Biochemist: The target is the ethyl tert-butyl ether degradation protein EthD from Helotiales: MASQEIVVTLLYPATEKFDMNYYLTSHMATVEKQFTPTGLTKWQVVKAAPDTGYSTVCHLWFKSKEAADECFASAGNIMADIPNYTDVKPVTIGGQVVGGN

The starting nanobody, numbered sequentially along its chain: QVQLQESGGGTVQPGGSLKLSCSAAPEYMPFFELIGWFRQAPGQEREFVAGILSVGGRTYYADSVKGRFTISRDNAMNAVYLQMNSVKAEDTAVYYCAADFILQRSSAEEDYSYWGQGTQVTVSS

The two are predicted to dock like this:
């Protein structure tokens, strides 16, 4: 039986304006505080090579799709914070975790 | 909370064109992995029309509209459009914008969590 756990990945297009310190210490701290009670289980931020077309990648693990939906539907303040660290909007991809260590 | 809004519906002659738009508050639009259009004619089940993905911008169309309808995304306007060309009488329906933050299946109505109220498109002489 497949796991209910899902990952949502946010990919920020390459930009010269991404404040990584603010992102890690302020934005993601708010995400963790607000989403953990609802079902966020892990997050990870990756700095990608700019030649890939993306510069920052965020992975969010949720216990279920329902938990992720609830988190995003209540996340207006988190989503409105994006201009404080970057001038781009992320693209998203999500999916069921079907394996790992 | 999350609200989708359709606009652009109306009456159009057979063979004509009409452009529908779907919007949500700017803070939610970038986070939908999937945005799509469905339609329902009187006495019919709701059917998939078109969808667009966030990553890569891949598009999907029902066979009945391929070559005539185009779905597109405008990130600057925080909107998704359905350009309807060469419209036919059978295109008469209420058109619904639908979206979801996490994709399961792109054409399955039950996998879309958020829906607009619908906009009427009437194809008539």

Structural biologist: All the structures and outcomes here come from computational prediction, with no experimental measurement behind them.

Biochemist: What does I to K at position 102 do? That CDR3 isoleucine rests against the target's V8 and K65.

Structural biologist: It is predicted to weaken binding, so the starting design remains the parent. The variant has no reliable docked position. A lysine probably suits neither the nonpolar V8 nor the positively charged K65.

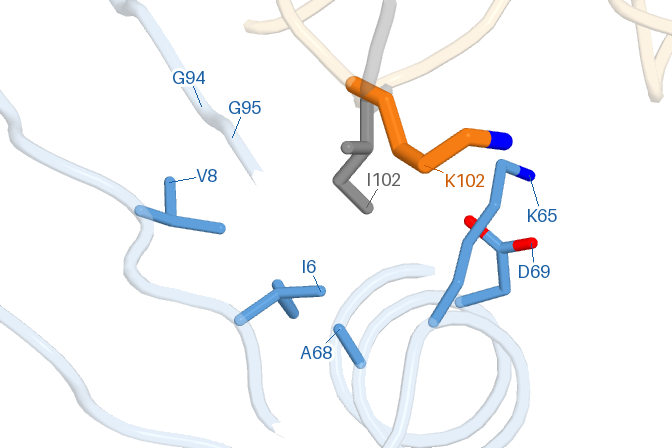
I to K at position 102, overlaid on the parent's pose near target V8 and K65, with the old side chain gray, the new one orange and target residues blue. Throughout, dashed lines are the polar contacts of just the one model drawn; a bond that most other predictions lack is treated as absent in the text.

Biochemist: And F to R at position 31, in CDR1? The phenylalanine contacts the target's L10, M79, I82 and P90.

Structural biologist: This mutation is predicted to strengthen binding and is carried forward. R31 still touches target M79 and hydrogen-bonds to the backbone of target F72. The nanobody shifts: its E33 and I102 gain contacts with target T92 and I93, while its V2, E27 and Y28 lose contacts with target A73 and M79. The benefit may come from both the polar tip and the new seating.

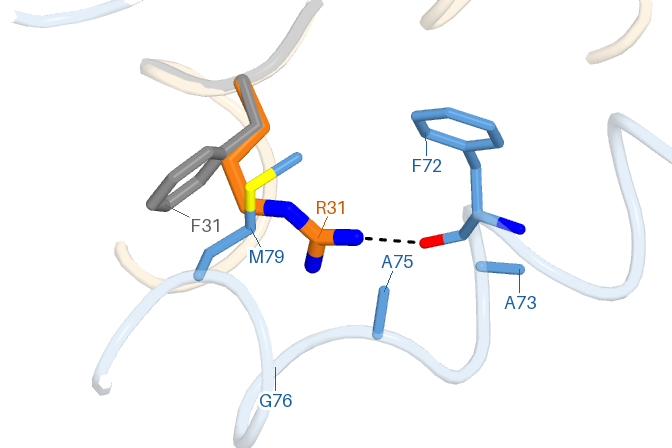
F to R at position 31, with the old binder overlaid on the new pose, near target F72 and M79.

Biochemist: What about E to Q at position 33? This CDR1 glutamate lies against target V91 and T92, hydrogen-bonding to the threonine's backbone and side chain.

Structural biologist: The prediction is weaker binding, and the glutamate stays. Q33 touches target T92 but loses the hydrogen bonds and the V91 contact. Since the two side chains are nearly the same size, the likely difference is that a carboxylate is the stronger hydrogen-bond acceptor.

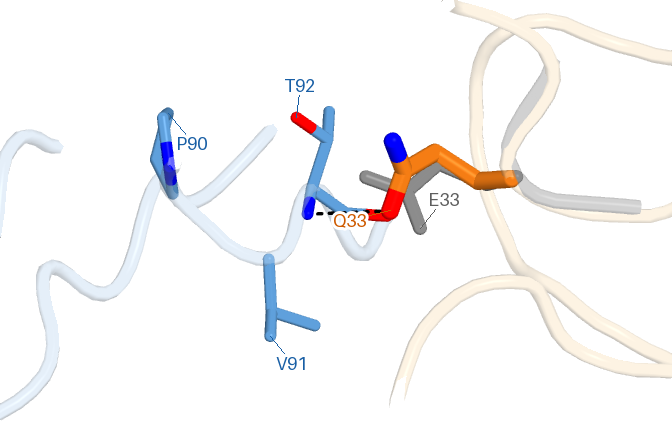
E to Q at position 33, beside target P90, V91 and T92.

Biochemist: Suppose that same glutamate, bonded to target T92, undergoes E to K at position 33.

Structural biologist: That is predicted to weaken binding greatly, so the parent stands. K33 merely touches target T92, as its amine cannot accept hydrogen bonds. The binder's L103 also loses its backbone bond to T92, and its V55 and I102 leave target V91 and I93. Despite new CDR3 contacts elsewhere, the grip on this strand seems to loosen.

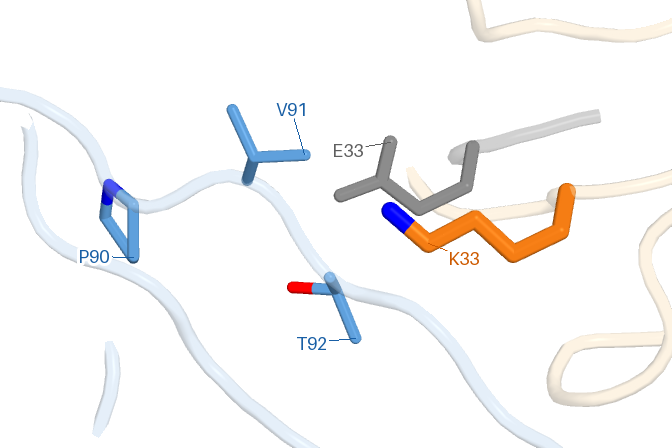
E to K at position 33, beside target P90, V91 and T92.

Biochemist: How does R to I at position 31 fare? The arginine bonds to the backbone of target F72 and touches M79.

Structural biologist: Binding is predicted to weaken, and R31 is retained. I31 contacts target F72 and M79, but its side chain cannot hydrogen-bond. The nanobody shifts, recovering the starting contacts of its V2, E27 and Y28 while its E33 loses a backbone bond to target T92. Nonpolar contact alone appears insufficient here.

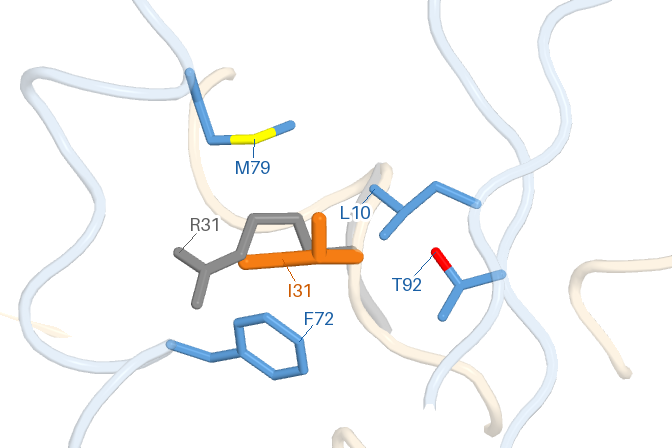
R to I at position 31, with the old binder overlaid on the new pose, near target L10, F72 and M79.

Biochemist: In CDR3, the binder's Q104 sits against target G94. What comes of Q to D at position 104?

Structural biologist: It is predicted to weaken binding and is dropped. D104 only grazes target G94 and G95, and the binder's R31 and I102 lose touch with target M79 and I93. Aspartate may be too short to maintain the fit, though its charge could also matter.

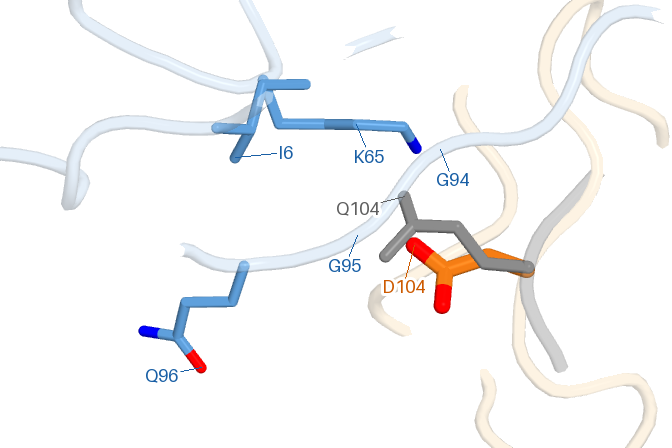
Q to D at position 104, near target G94, G95 and Q96.

Biochemist: What about I to L at position 102? In this parent, the isoleucine contacts target V8, A68 and I93.

Structural biologist: Predicted binding weakens, so the isoleucine stays. L102 keeps target V8 and reaches G94, but gives up A68 and I93. Leucine is similarly hydrophobic but branches farther from the backbone, which may fit less well in this particular pose.

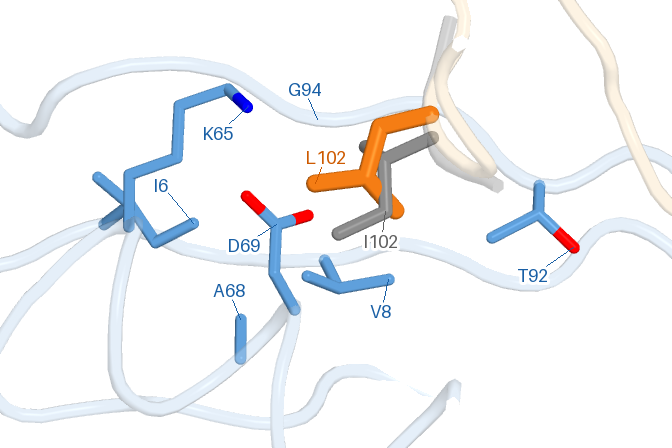
I to L at position 102, near target V8, A68 and G94.

Biochemist: Take E to Y at position 33 together with I to T at position 102. The glutamate holds target V91 and T92, and the isoleucine meets V8, A68 and I93.

Structural biologist: Together they are predicted to weaken binding sharply, and neither is kept. No dependable pose emerges. Losing both a carboxylate and some hydrophobic surface is a plausible cause, but their shares cannot be separated.

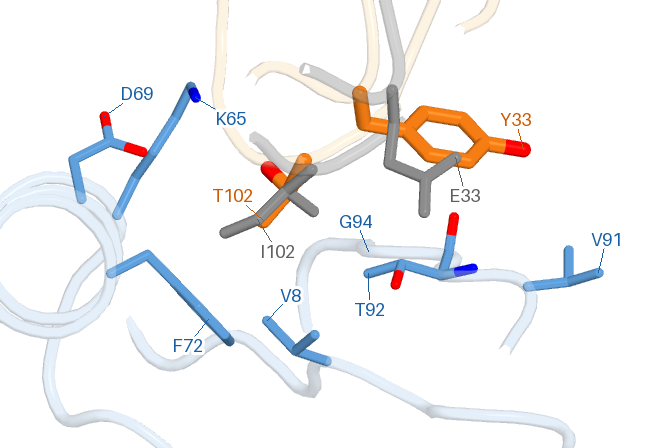
E to Y at position 33 and I to T at position 102, near target V8, V91 and T92.

Biochemist: What does G to D at position 56 do? That CDR2 glycine has no consistent contact with the target.

Structural biologist: It is predicted to strengthen binding, and this variant becomes the parent. D56 has no consistent target contact either, so the contacts do not explain the gain. An effect on loop shape or overall charge is possible, but speculative.

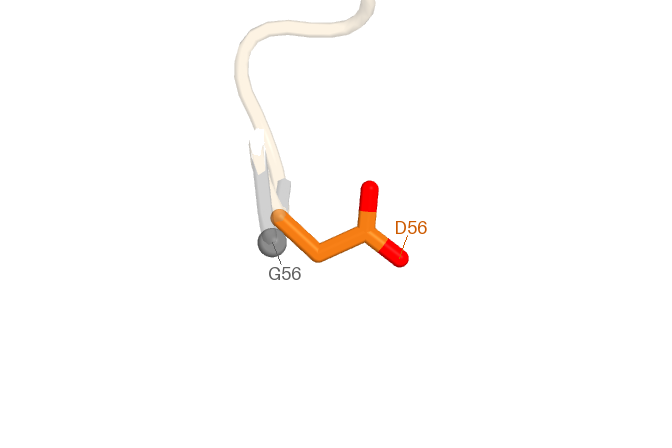
G to D at position 56, with no target residue close enough to be drawn.

Biochemist: Consider D to P at position 100 with Y to E at position 114, both in CDR3. The aspartate forms a salt bridge with target K65 and lies near the like-charged D69, whose backbone the tyrosine hydrogen-bonds to.

Structural biologist: The pair is predicted to weaken binding severely and is discarded. The model finds no convincing placement. Proline removes the salt bridge and constrains the loop, while glutamate could bring negative charge toward target D69. Either or both might be responsible.

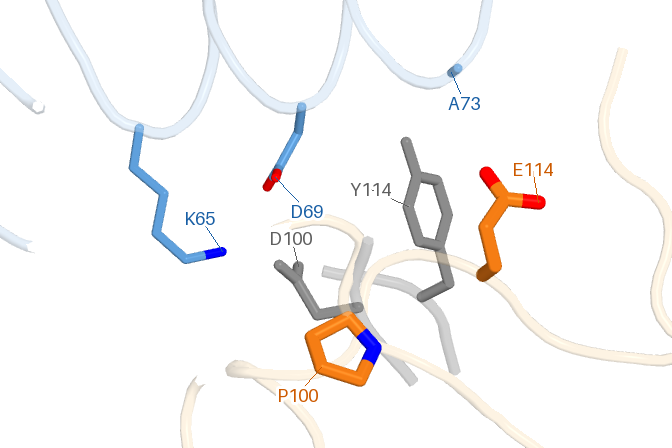
D to P at position 100 and Y to E at position 114, near target K65, D69 and A73.

Biochemist: And E to L at position 33? Here the glutamate touches target V91 and T92 and bonds to the backbone of T92.

Structural biologist: Much weaker binding is predicted, leaving the parent unchanged. L33 touches target T92 with no hydrogen bond. CDR3 picks up other contacts, but the binder's P30, V55 and I102 lose theirs with target K89, V91 and I93. As with glutamine and lysine, removing the carboxylate seems to cost the hold on this strand.

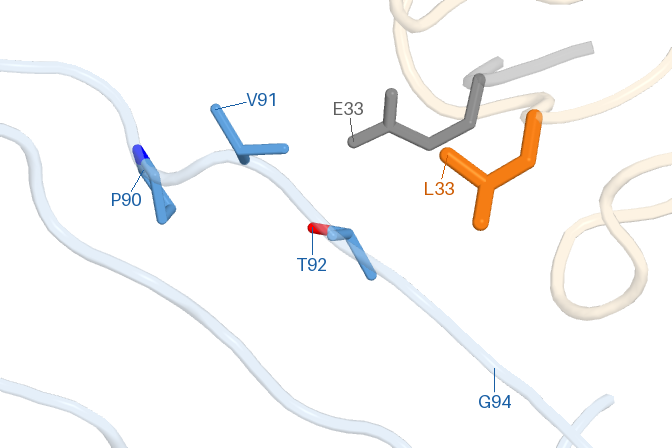
E to L at position 33, beside target P90, V91 and T92.

Biochemist: What happens with R to P at position 31? The arginine still contacts target M79 and the backbone of F72.

Structural biologist: This mutation is predicted to weaken binding greatly and is not kept. The complex has no trustworthy pose. Proline lacks arginine's reach and hydrogen-bond donors, and it may also distort CDR1.

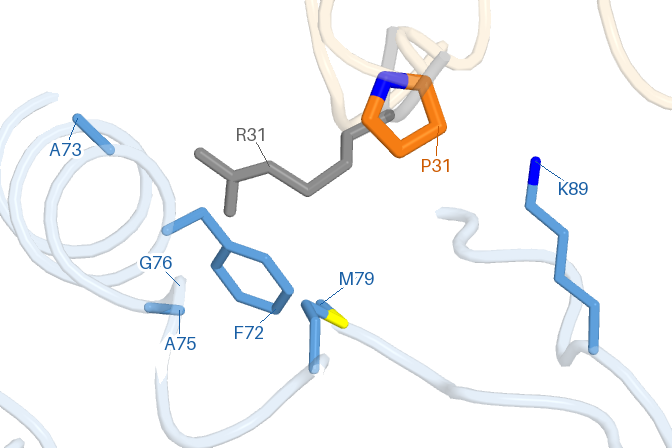
R to P at position 31, overlaid on the parent's pose near target F72 and M79.

Biochemist: How about R to Y at position 31 with S to P at position 113? The arginine meets target F72 and M79. The serine, in CDR3, hydrogen-bonds to target K65 and D69 and rests against D69.

Structural biologist: The combination is predicted to strengthen binding greatly, and both mutations go forward. Y31 contacts target M79, I82, K89 and P90, while P113 touches D69 without the serine's hydrogen bonds. The nanobody shifts, bringing its V2 onto target A73 and its E27 onto G76, as CDR3 gives up some contacts with A73 and G94. The ring may fill a largely nonpolar patch and the proline may stiffen CDR3, but neither can be credited alone.

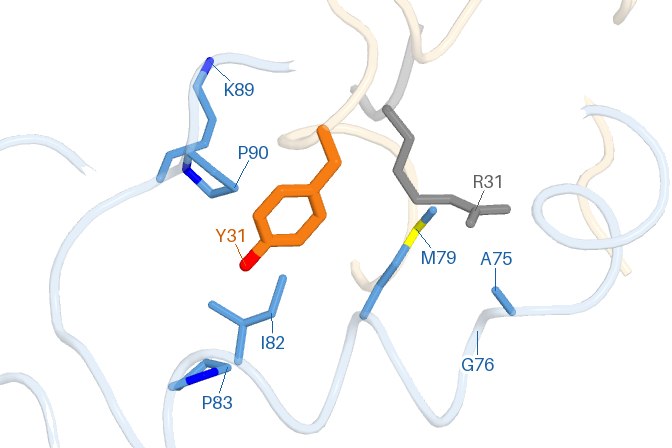
R to Y at position 31, near target M79, I82, K89 and P90.

Biochemist: In this parent, the binder's I102 touches target K65 and I93. What does I to L at position 102 do now?

Structural biologist: Predicted binding is essentially unchanged, and the parent keeps isoleucine. L102 contacts target V8 instead, apparently an even trade. The same mutation was unfavorable earlier, so the preference seems to depend on how the loop sits.

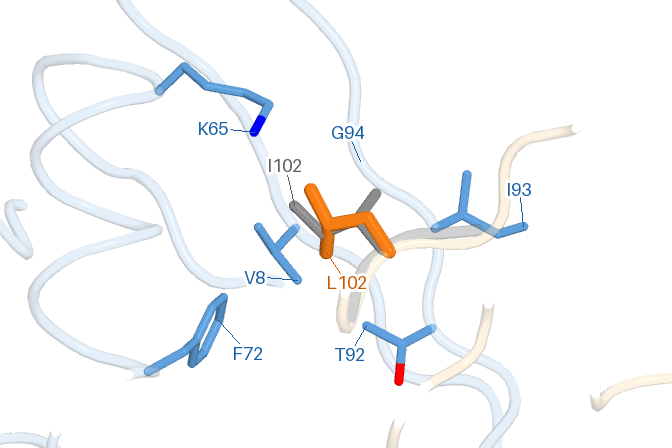
I to L at position 102, near target V8, K65 and I93.

Biochemist: What about E to Y at position 33 with F to L at position 101? The glutamate holds target V91 and T92, and the CDR3 phenylalanine lies against target F72 and M79.

Structural biologist: They are predicted to weaken binding substantially, so neither is adopted. Y33 still touches target V91 and T92, but bonds to the backbone of P90 instead of T92. L101 keeps target F72 and loses M79. The binder's Y28 gains hydrogen bonds, while its V55 and I102 lose contacts. The missing carboxylate fits the earlier pattern, but the smaller leucine may contribute too.

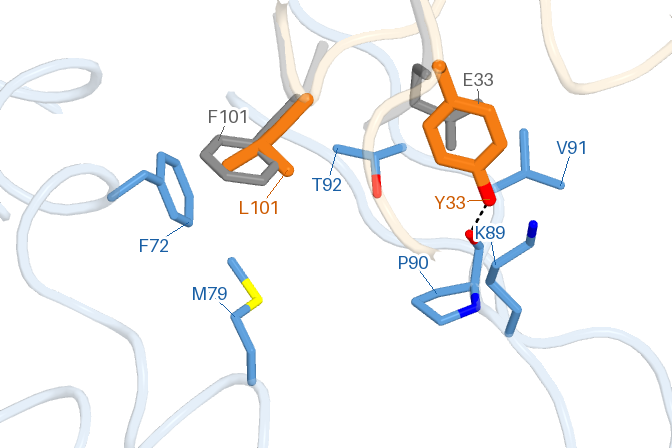
E to Y at position 33 and F to L at position 101, near target F72, M79, P90 and T92.

Biochemist: In CDR1, the backbone of P30 hydrogen-bonds to target K89. What follows from P to Y at position 30?

Structural biologist: The prediction shows no real change in binding, and the proline stays. Y30 keeps the backbone bond and adds contact with target K89, while the binder's E27 loses target A80. A bond made by the main chain probably allows some freedom in the side chain.

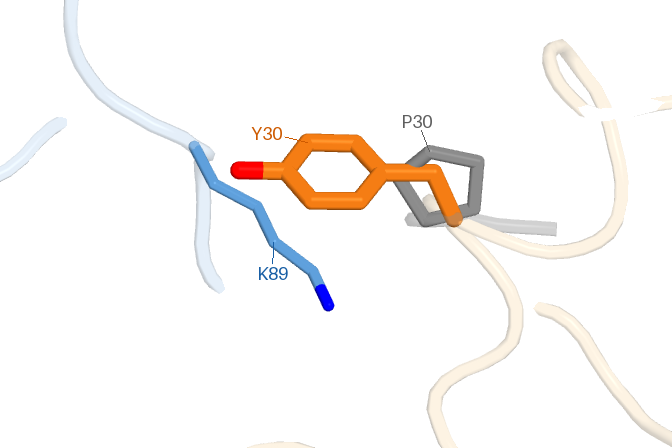
P to Y at position 30, beside target K89.

Biochemist: And Y to F at position 31? The tyrosine sits against target M79, I82, K89 and P90.

Structural biologist: It is predicted to weaken binding, so tyrosine is retained. F31 keeps three of those neighbors but loses target P90. The binder's E27 also leaves target A80, while its I102 gains F72. The hydroxyl seems to matter, perhaps through reach or polarity, although no hydrogen bond is evident for it.

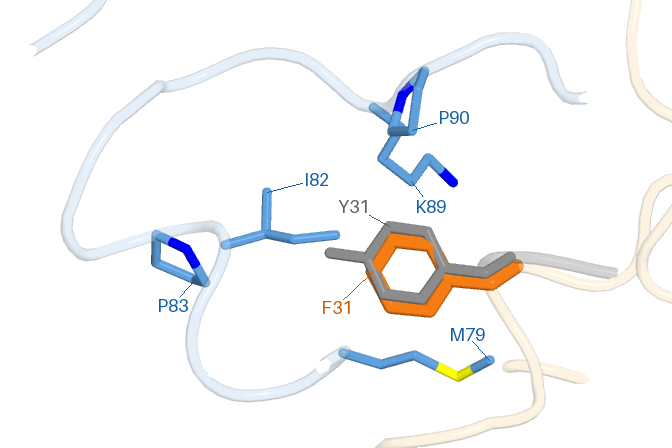
Y to F at position 31, near target M79, I82, K89 and P90.

Biochemist: Which design comes out best overall?

Structural biologist: The one with F to Y at position 31, G to D at position 56 and S to P at position 113. Its interface is modelled with confidence, and it is predicted to bind far more strongly than the starting design: QVQLQESGGGTVQPGGSLKLSCSAAPEYMPYFELIGWFRQAPGQEREFVAGILSVDGRTYYADSVKGRFTISRDNAMNAVYLQMNSVKAEDTAVYYCAADFILQRSSAEEDYPYWGQGTQVTVSS

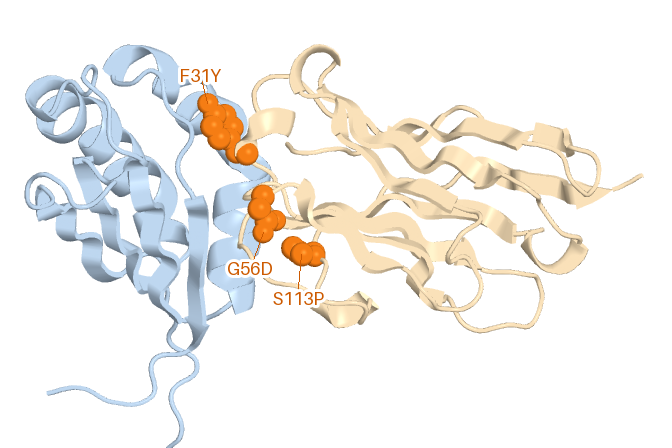
The final complex, with the target pale blue, the binder pale orange and side chains that differ from the start as orange spheres.

Biochemist: So what does this target want from a binder?

Structural biologist: The predictions favor a binder that holds both the target's strand from V91 to I93 and its helical surface from K65 to I82. On the strand, they favor glutamate at binder position 33, bonded to the backbone of target T92 and supported by the binder's V55 and L103. At binder position 31 they favor a large side chain with a polar tip, with tyrosine against target M79, I82, K89 and P90 in the best design.

Binder position 102 suits a branched hydrophobic residue, while position 30 tolerates proline or tyrosine. The binder's aromatic Y28, F101 and Y114 cover the helical surface, though none was changed alone. Its D56 is favored for unclear reasons, and its P113 only in combination with Y31.

The predictions argue against replacing the binder's E33, even with glutamine, and against lysine at 102, proline or purely nonpolar side chains at 31, aspartate at 104, and proline at 100 paired with glutamate at 114.